The target is a winged helix-turn-helix transcriptional regulator from Belliella kenyensis.

Target sequence: MKSNHGHFKIQSNWISYNDTQKKILQHLFYHNQATISELVEVTGINDKTVRLYLNQFIDNEKVIDRLSDKQRDKNAKYAFKKL

Starting antibody Fv, numbered sequentially along each chain: VH: EVQLQESGPSLVKPSQTLSLTCSVTGDSITSYPWSWIRKFPGNKLEYMGYILRRGRADYHPSLKSRISITRDTSKNQYYLQLNSVTTEDTATYYCASQHVPVWGAGTTVTVSS VL: DIVLTQSPATLSVTPGDSVSLSCRASQSVIPFLHWYQQKSHESPRLLIKYASERVSGIPSRFSGSGSGTDFTLSINSVETEDFGMYFCQQAQRGPVTFGGGTKLEIK

All structures and binding effects described here are computed predictions, and none has been measured.

## Design 1: heavy H99→D

Heavy H99→D, in CDR-H3, ranks better than the start. The starting antibody cannot be placed reliably on the target, whereas the new aspartate forms a salt bridge with target K23. A negative charge facing this lysine probably helps anchor the complex. This design becomes the running best.

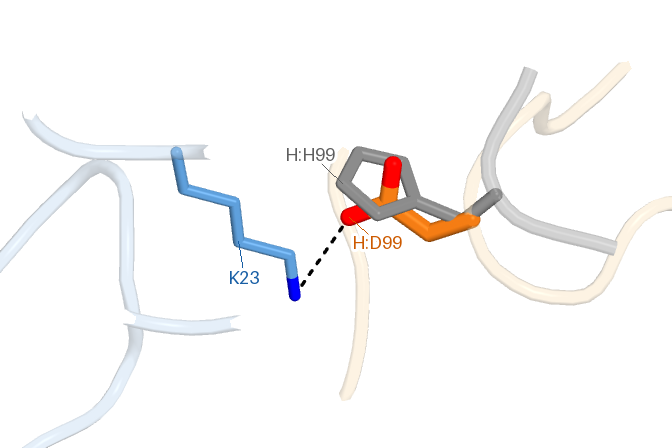
Heavy H99→D beside target K23, with the old side chain gray, the new one orange and target residues blue. In every panel, a dashed line is a polar contact in that particular model; the text counts only contacts that most of the models share.

## Design 2: heavy R53→S

The calculation disfavors heavy R53→S, in CDR-H2. The arginine hydrogen-bonds to the backbone of target V42 and rests against T43 and G44; with serine, the binding mode becomes uncertain. These contacts apparently outweigh the arginine's closeness to the positive target K23, and R53 stays.

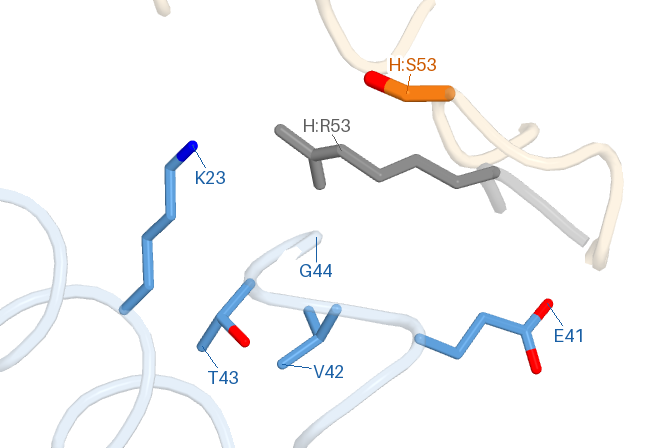
Heavy R53→S with target K23, E41, V42, T43 and G44.

## Design 3: light Q92→L

Light Q92→L, in CDR-L3, ranks better and is carried forward. Both residues lie against target F29 and share a backbone-to-backbone hydrogen bond with target Y30. Nonpolar leucine likely suits the phenylalanine ring better than a polar amide does. The backbone of light I30 also gains a hydrogen bond to target H7.

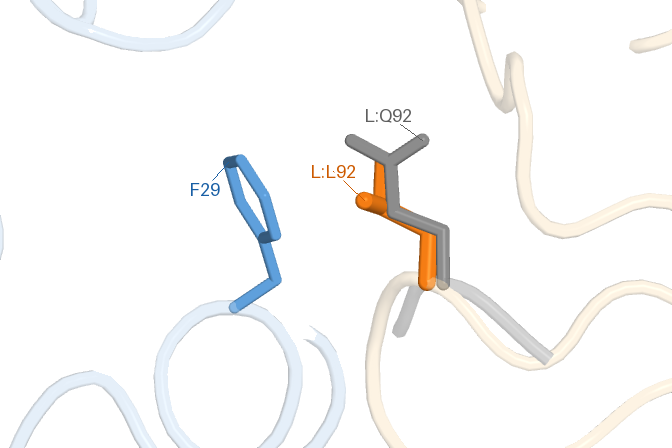
Light Q92→L with target F29.

## Design 4: light P31→Q

Light P31→Q, in CDR-L1, is favored and joins the running best. Glutamine touches target W14, as proline does, but the surroundings shift. Heavy R54 gains a backbone hydrogen bond to target E41, and light I30 trades its hydrogen bond to target H7 for packing against H7 and F29. Heavy R53 leaves target T43, and light E53 loses a hydrogen bond to W14. Removing proline's constraint may let the antibody settle more comfortably.

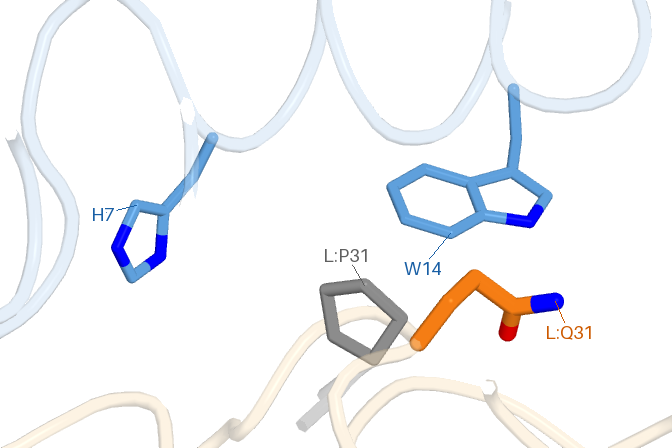
Light P31→Q with target H7 and W14.

## Design 5: light Y50→P

With light Y50→P, in CDR-L2, the design ranks far worse. Tyrosine lies against target W14 and K22, offering a broad ring to both, and with proline no dependable complex emerges. The lost surface, a distorted loop or both could be responsible. Tyrosine stays.

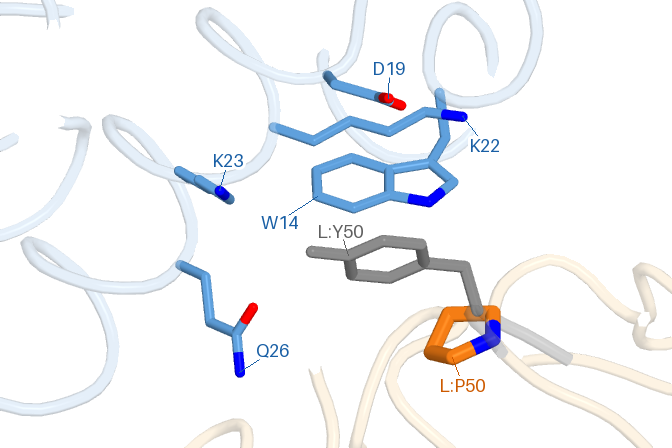
Light Y50→P with target W14, D19, K22, K23 and Q26.

## Design 6: heavy R54→D

Heavy R54→D, in CDR-H2, is strongly disfavored. The backbone hydrogen bond and packing with target E41 survive, but a negative side chain now sits beside that glutamate. Repulsion is the likely cause, and separating heavy R53 from the like-charged target K23 does not compensate. The swap is dropped.

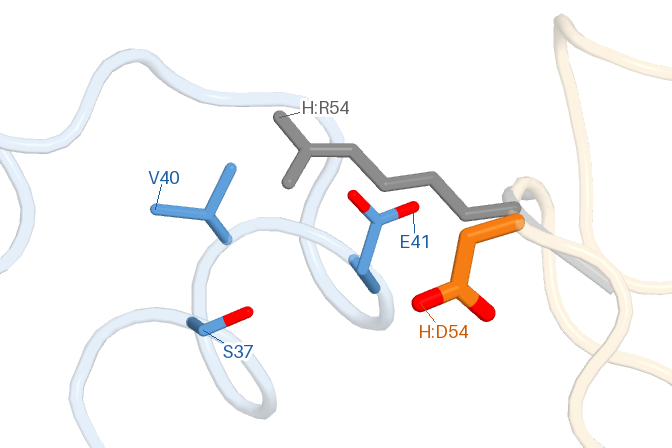
Heavy R54→D with target S37, V40 and E41.

## Design 7: heavy Y50→K

Heavy Y50→K, also in CDR-H2, ranks about the same. Tyrosine hydrogen-bonds to target H31, while lysine only grazes target V42. Heavy D58 takes up a hydrogen bond to H31, perhaps offsetting both this loss and those of the heavy L52 contact with V42 and the heavy R54 backbone bond to target E41. The running best keeps tyrosine.

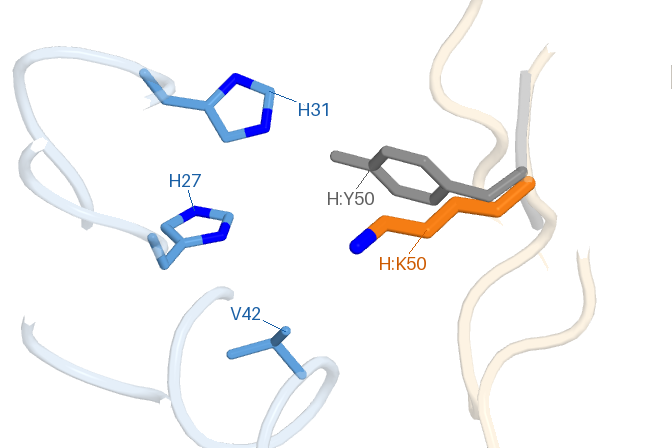
Heavy Y50→K with target H27, H31 and V42.

## Design 8: light Q31→L

Light Q31→L ranks worse, so glutamine remains. Leucine keeps the contact with target W14 and adds Q11, while light E53 regains its hydrogen bond to W14 and heavy R56 meets target E41. However, heavy R53 loses its packing against E41, heavy R54 its backbone bond to E41, and light F32 its contact with target L25. Local gains seem to cost a better fit elsewhere.

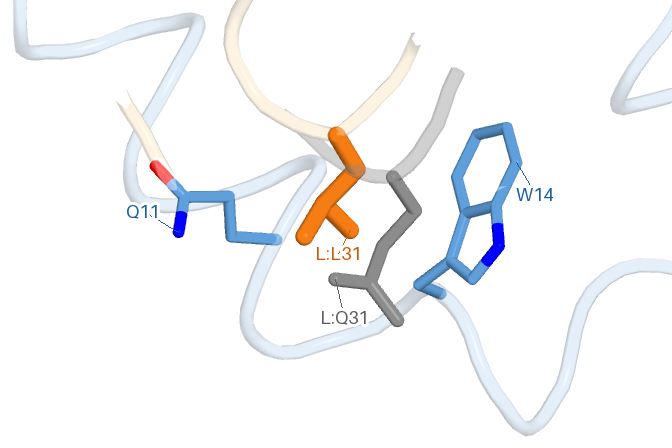
Light Q31→L with target Q11 and W14.

## Design 9: heavy R53→S

Tried on the current running best, heavy R53→S is again disfavored and dropped. Here arginine hydrogen-bonds to the backbones of target E41 and V42 and leans on E41 and G44. Serine just brushes E41, and heavy R54 loses its backbone bond there too. Reaching the end of this target helix seems to require a long hydrogen-bond donor.

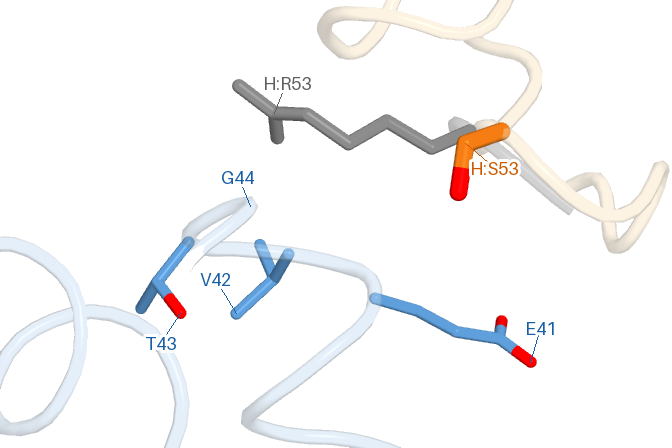
Heavy R53→S with target E41, V42, T43 and G44.

## Design 10: light G94→A

Light G94→A, in CDR-L3, leaves the ranking essentially unchanged. Glycine hardly meets target Y30, whereas alanine's methyl group rests against it. That small addition is apparently insufficient and is not kept.

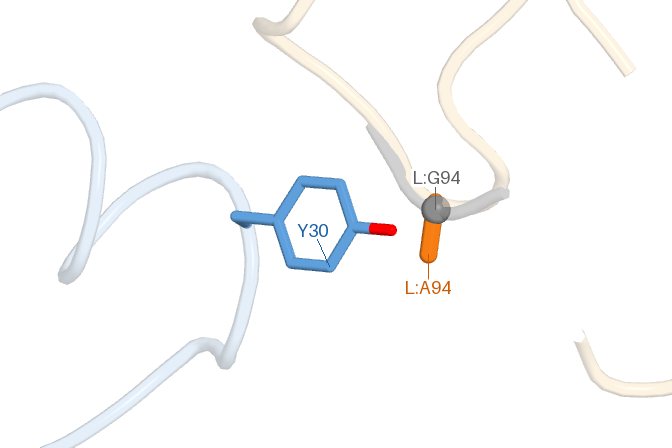
Light G94→A with target Y30.

## Design 11: heavy L52→M with light A91→D, G94→N and V96→T

Together, heavy L52→M and light A91→D, G94→N and V96→T rank better, and all enter the running best. In CDR-H2, methionine only skims target E41, where leucine touches both E41 and V42. In CDR-L3, D91 keeps the backbone hydrogen bond to target Q26 and adds packing against it.

Light N94 turns a glancing contact with target Y30 into packing and a hydrogen bond, while light T96 replaces valine's packing against Y30 with backbone and side-chain hydrogen bonds. Polar partners for this tyrosine's hydroxyl and backbone could explain the gain, but no single swap can take the credit.

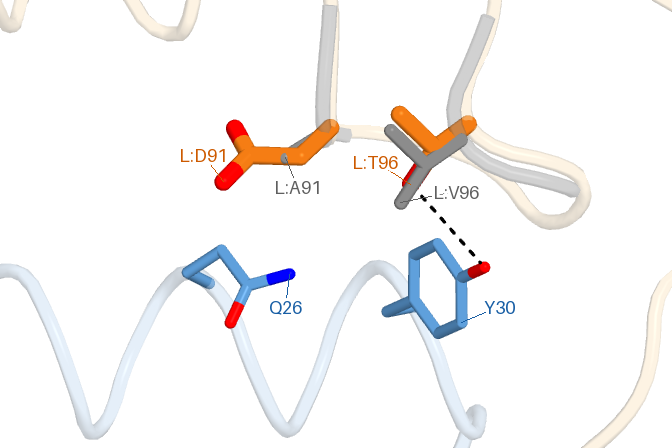
Light A91→D and V96→T with target Q26 and Y30.

## Design 12: heavy V100→D

The calculation is indifferent to heavy V100→D, in CDR-H3. Neither residue holds a lasting contact with the target, so the added charge, unlike neighboring heavy D99, appears to lack a partner. Valine stays.

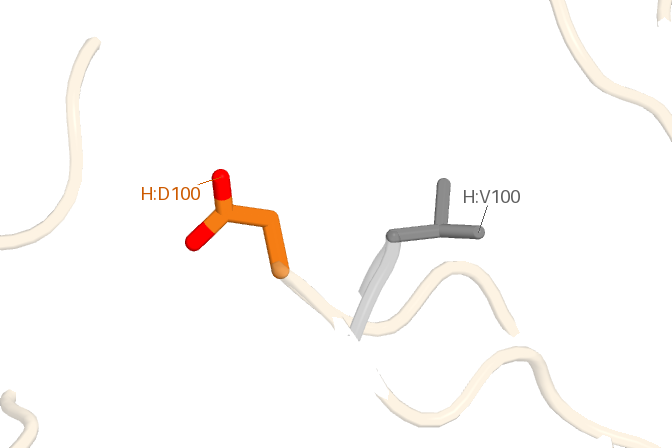
Heavy V100→D, with no target residue close enough to be drawn.

## Design 13: light Q27→W

Light Q27→W, in CDR-L1, ranks about level with the running best and is not adopted. Glutamine touches target M1, and tryptophan extends that contact to K2. Chain ends are often mobile, which may explain why covering more of this one brings little.

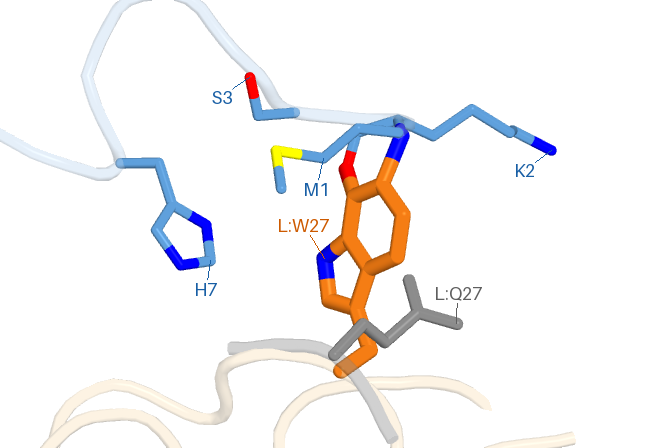
Light Q27→W with target M1, K2, S3 and H7.

## Design 14: heavy R54→H with light I30→S, N94→F and T96→F

The combination of heavy R54→H and light I30→S, N94→F and T96→F ranks far worse. In the running best, heavy R54 now forms a salt bridge with target E41, light I30 nestles against target H7, Q11 and F29, and light N94 and T96 hydrogen-bond to target Y30. After the swaps, the antibody has no reliable placement. Lost charge, lost nonpolar surface and bulky rings replacing polar groups could each contribute. All are discarded.

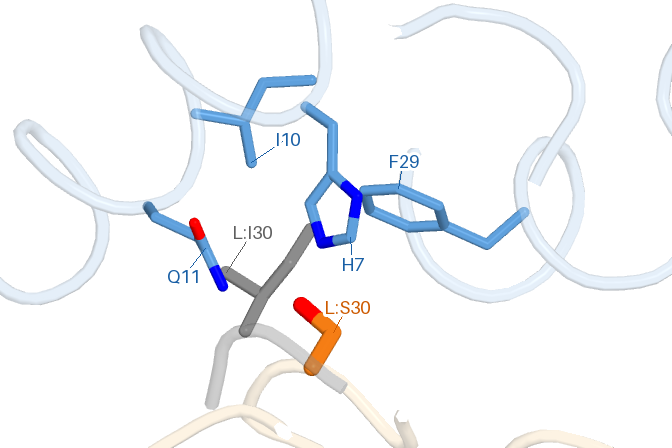
Light I30→S with target H7, I10, Q11 and F29.

## Design 15: light I30→W

Light I30→W is disfavored. Tryptophan keeps target H7 and F29, gives up Q11, and reaches G6, I10 and F80. Light R93 gains contact with F29 and heavy R53 with target T43, but light F32 loses its hold on F29. The larger ring may disrupt a snug arrangement, so wider contact need not mean better fit. Isoleucine stays.

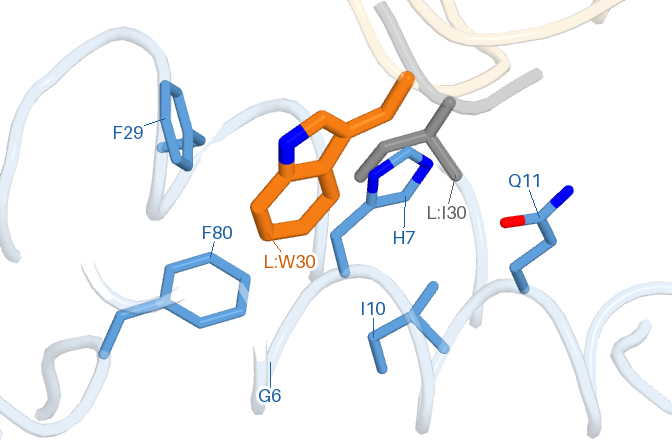
Light I30→W with target G6, H7, I10, Q11, F29 and F80.

## Design 16: light L92→V

Light L92→V makes no real difference to the ranking. Valine preserves the packing against target F29 and the backbone hydrogen bond with target Y30, suggesting that either aliphatic side chain serves. Leucine is retained.

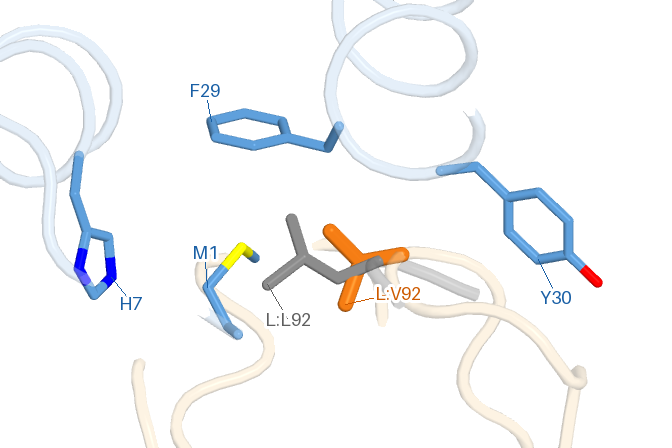
Light L92→V with target M1, H7, F29 and Y30.

## Design 17: heavy Y50→R and R53→M with light E53→P and L92→V

Heavy Y50→R and R53→M, combined with light E53→P and L92→V, are strongly disfavored. Heavy R50 only brushes target H31 and V42, losing tyrosine's hydrogen bond to H31. Heavy M53 touches target G44 but cannot replace arginine's hydrogen bonds to the E41 and V42 backbones.

In CDR-L2, P53 loses glutamate's salt bridge with target K22. It removes a like-charge pairing with target D19, but light K49 also loses its salt bridge to D19. Light V92 keeps leucine's contacts and is neutral alone, so the other swaps probably cause the drop, in unknown shares. None is kept.

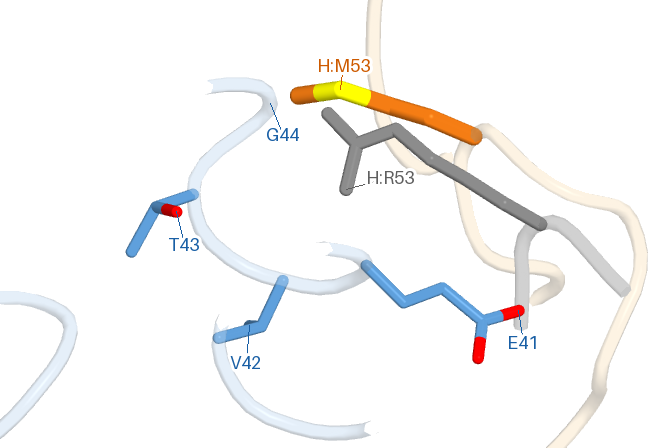
Heavy R53→M with target E41, V42, T43 and G44.

## The overall best

Design 11 is the overall best, ranking far better than the start with a confidently predicted interface. It carries heavy L52→M and H99→D, and light P31→Q, A91→D, Q92→L, G94→N and V96→T.

Its sequence: VH: EVQLQESGPSLVKPSQTLSLTCSVTGDSITSYPWSWIRKFPGNKLEYMGYIMRRGRADYHPSLKSRISITRDTSKNQYYLQLNSVTTEDTATYYCASQDVPVWGAGTTVTVSS VL: DIVLTQSPATLSVTPGDSVSLSCRASQSVIQFLHWYQQKSHESPRLLIKYASERVSGIPSRFSGSGSGTDFTLSINSVETEDFGMYFCQQDLRNPTTFGGGTKLEIK

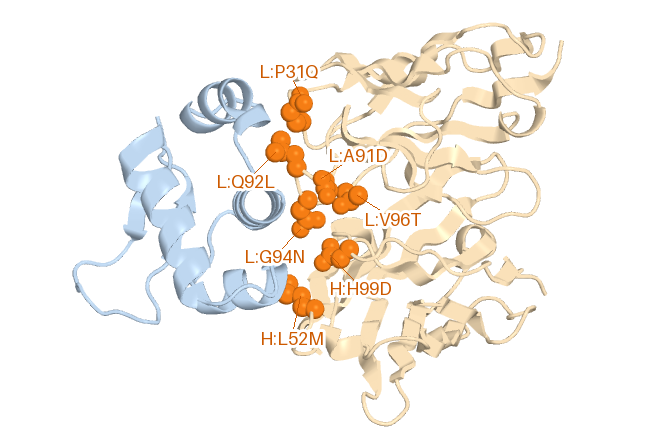
The whole final complex, with the target pale blue, the antibody pale orange and side chains that differ from the start as orange spheres.

## What the target wants

The predictions favor matched charges along a largely helical surface: heavy D99 facing target K23, a positive heavy R54 at target E41, and heavy R53 reaching the E41 and V42 backbones. Salt bridges from heavy R56, light K49 and light E53 to target E38, D19 and K22, respectively, are also modelled, though not tested individually.

Around the target's aromatic residues, the predictions favor light Y50 and Q31 against W14, and moderately sized aliphatic side chains at light 30 and 92 against F29, with light F32 spanning both rings. Polar light D91 at target Q26, and N94 and T96 at target Y30, are supported only as part of a combined change.

The calculation disfavors an acid at heavy 54, a short side chain at heavy 53, proline at light 50, leucine or proline at light 31, and tryptophan at light 30. Extra bulk at the target's N-terminus and charge without a partner bring no predicted benefit.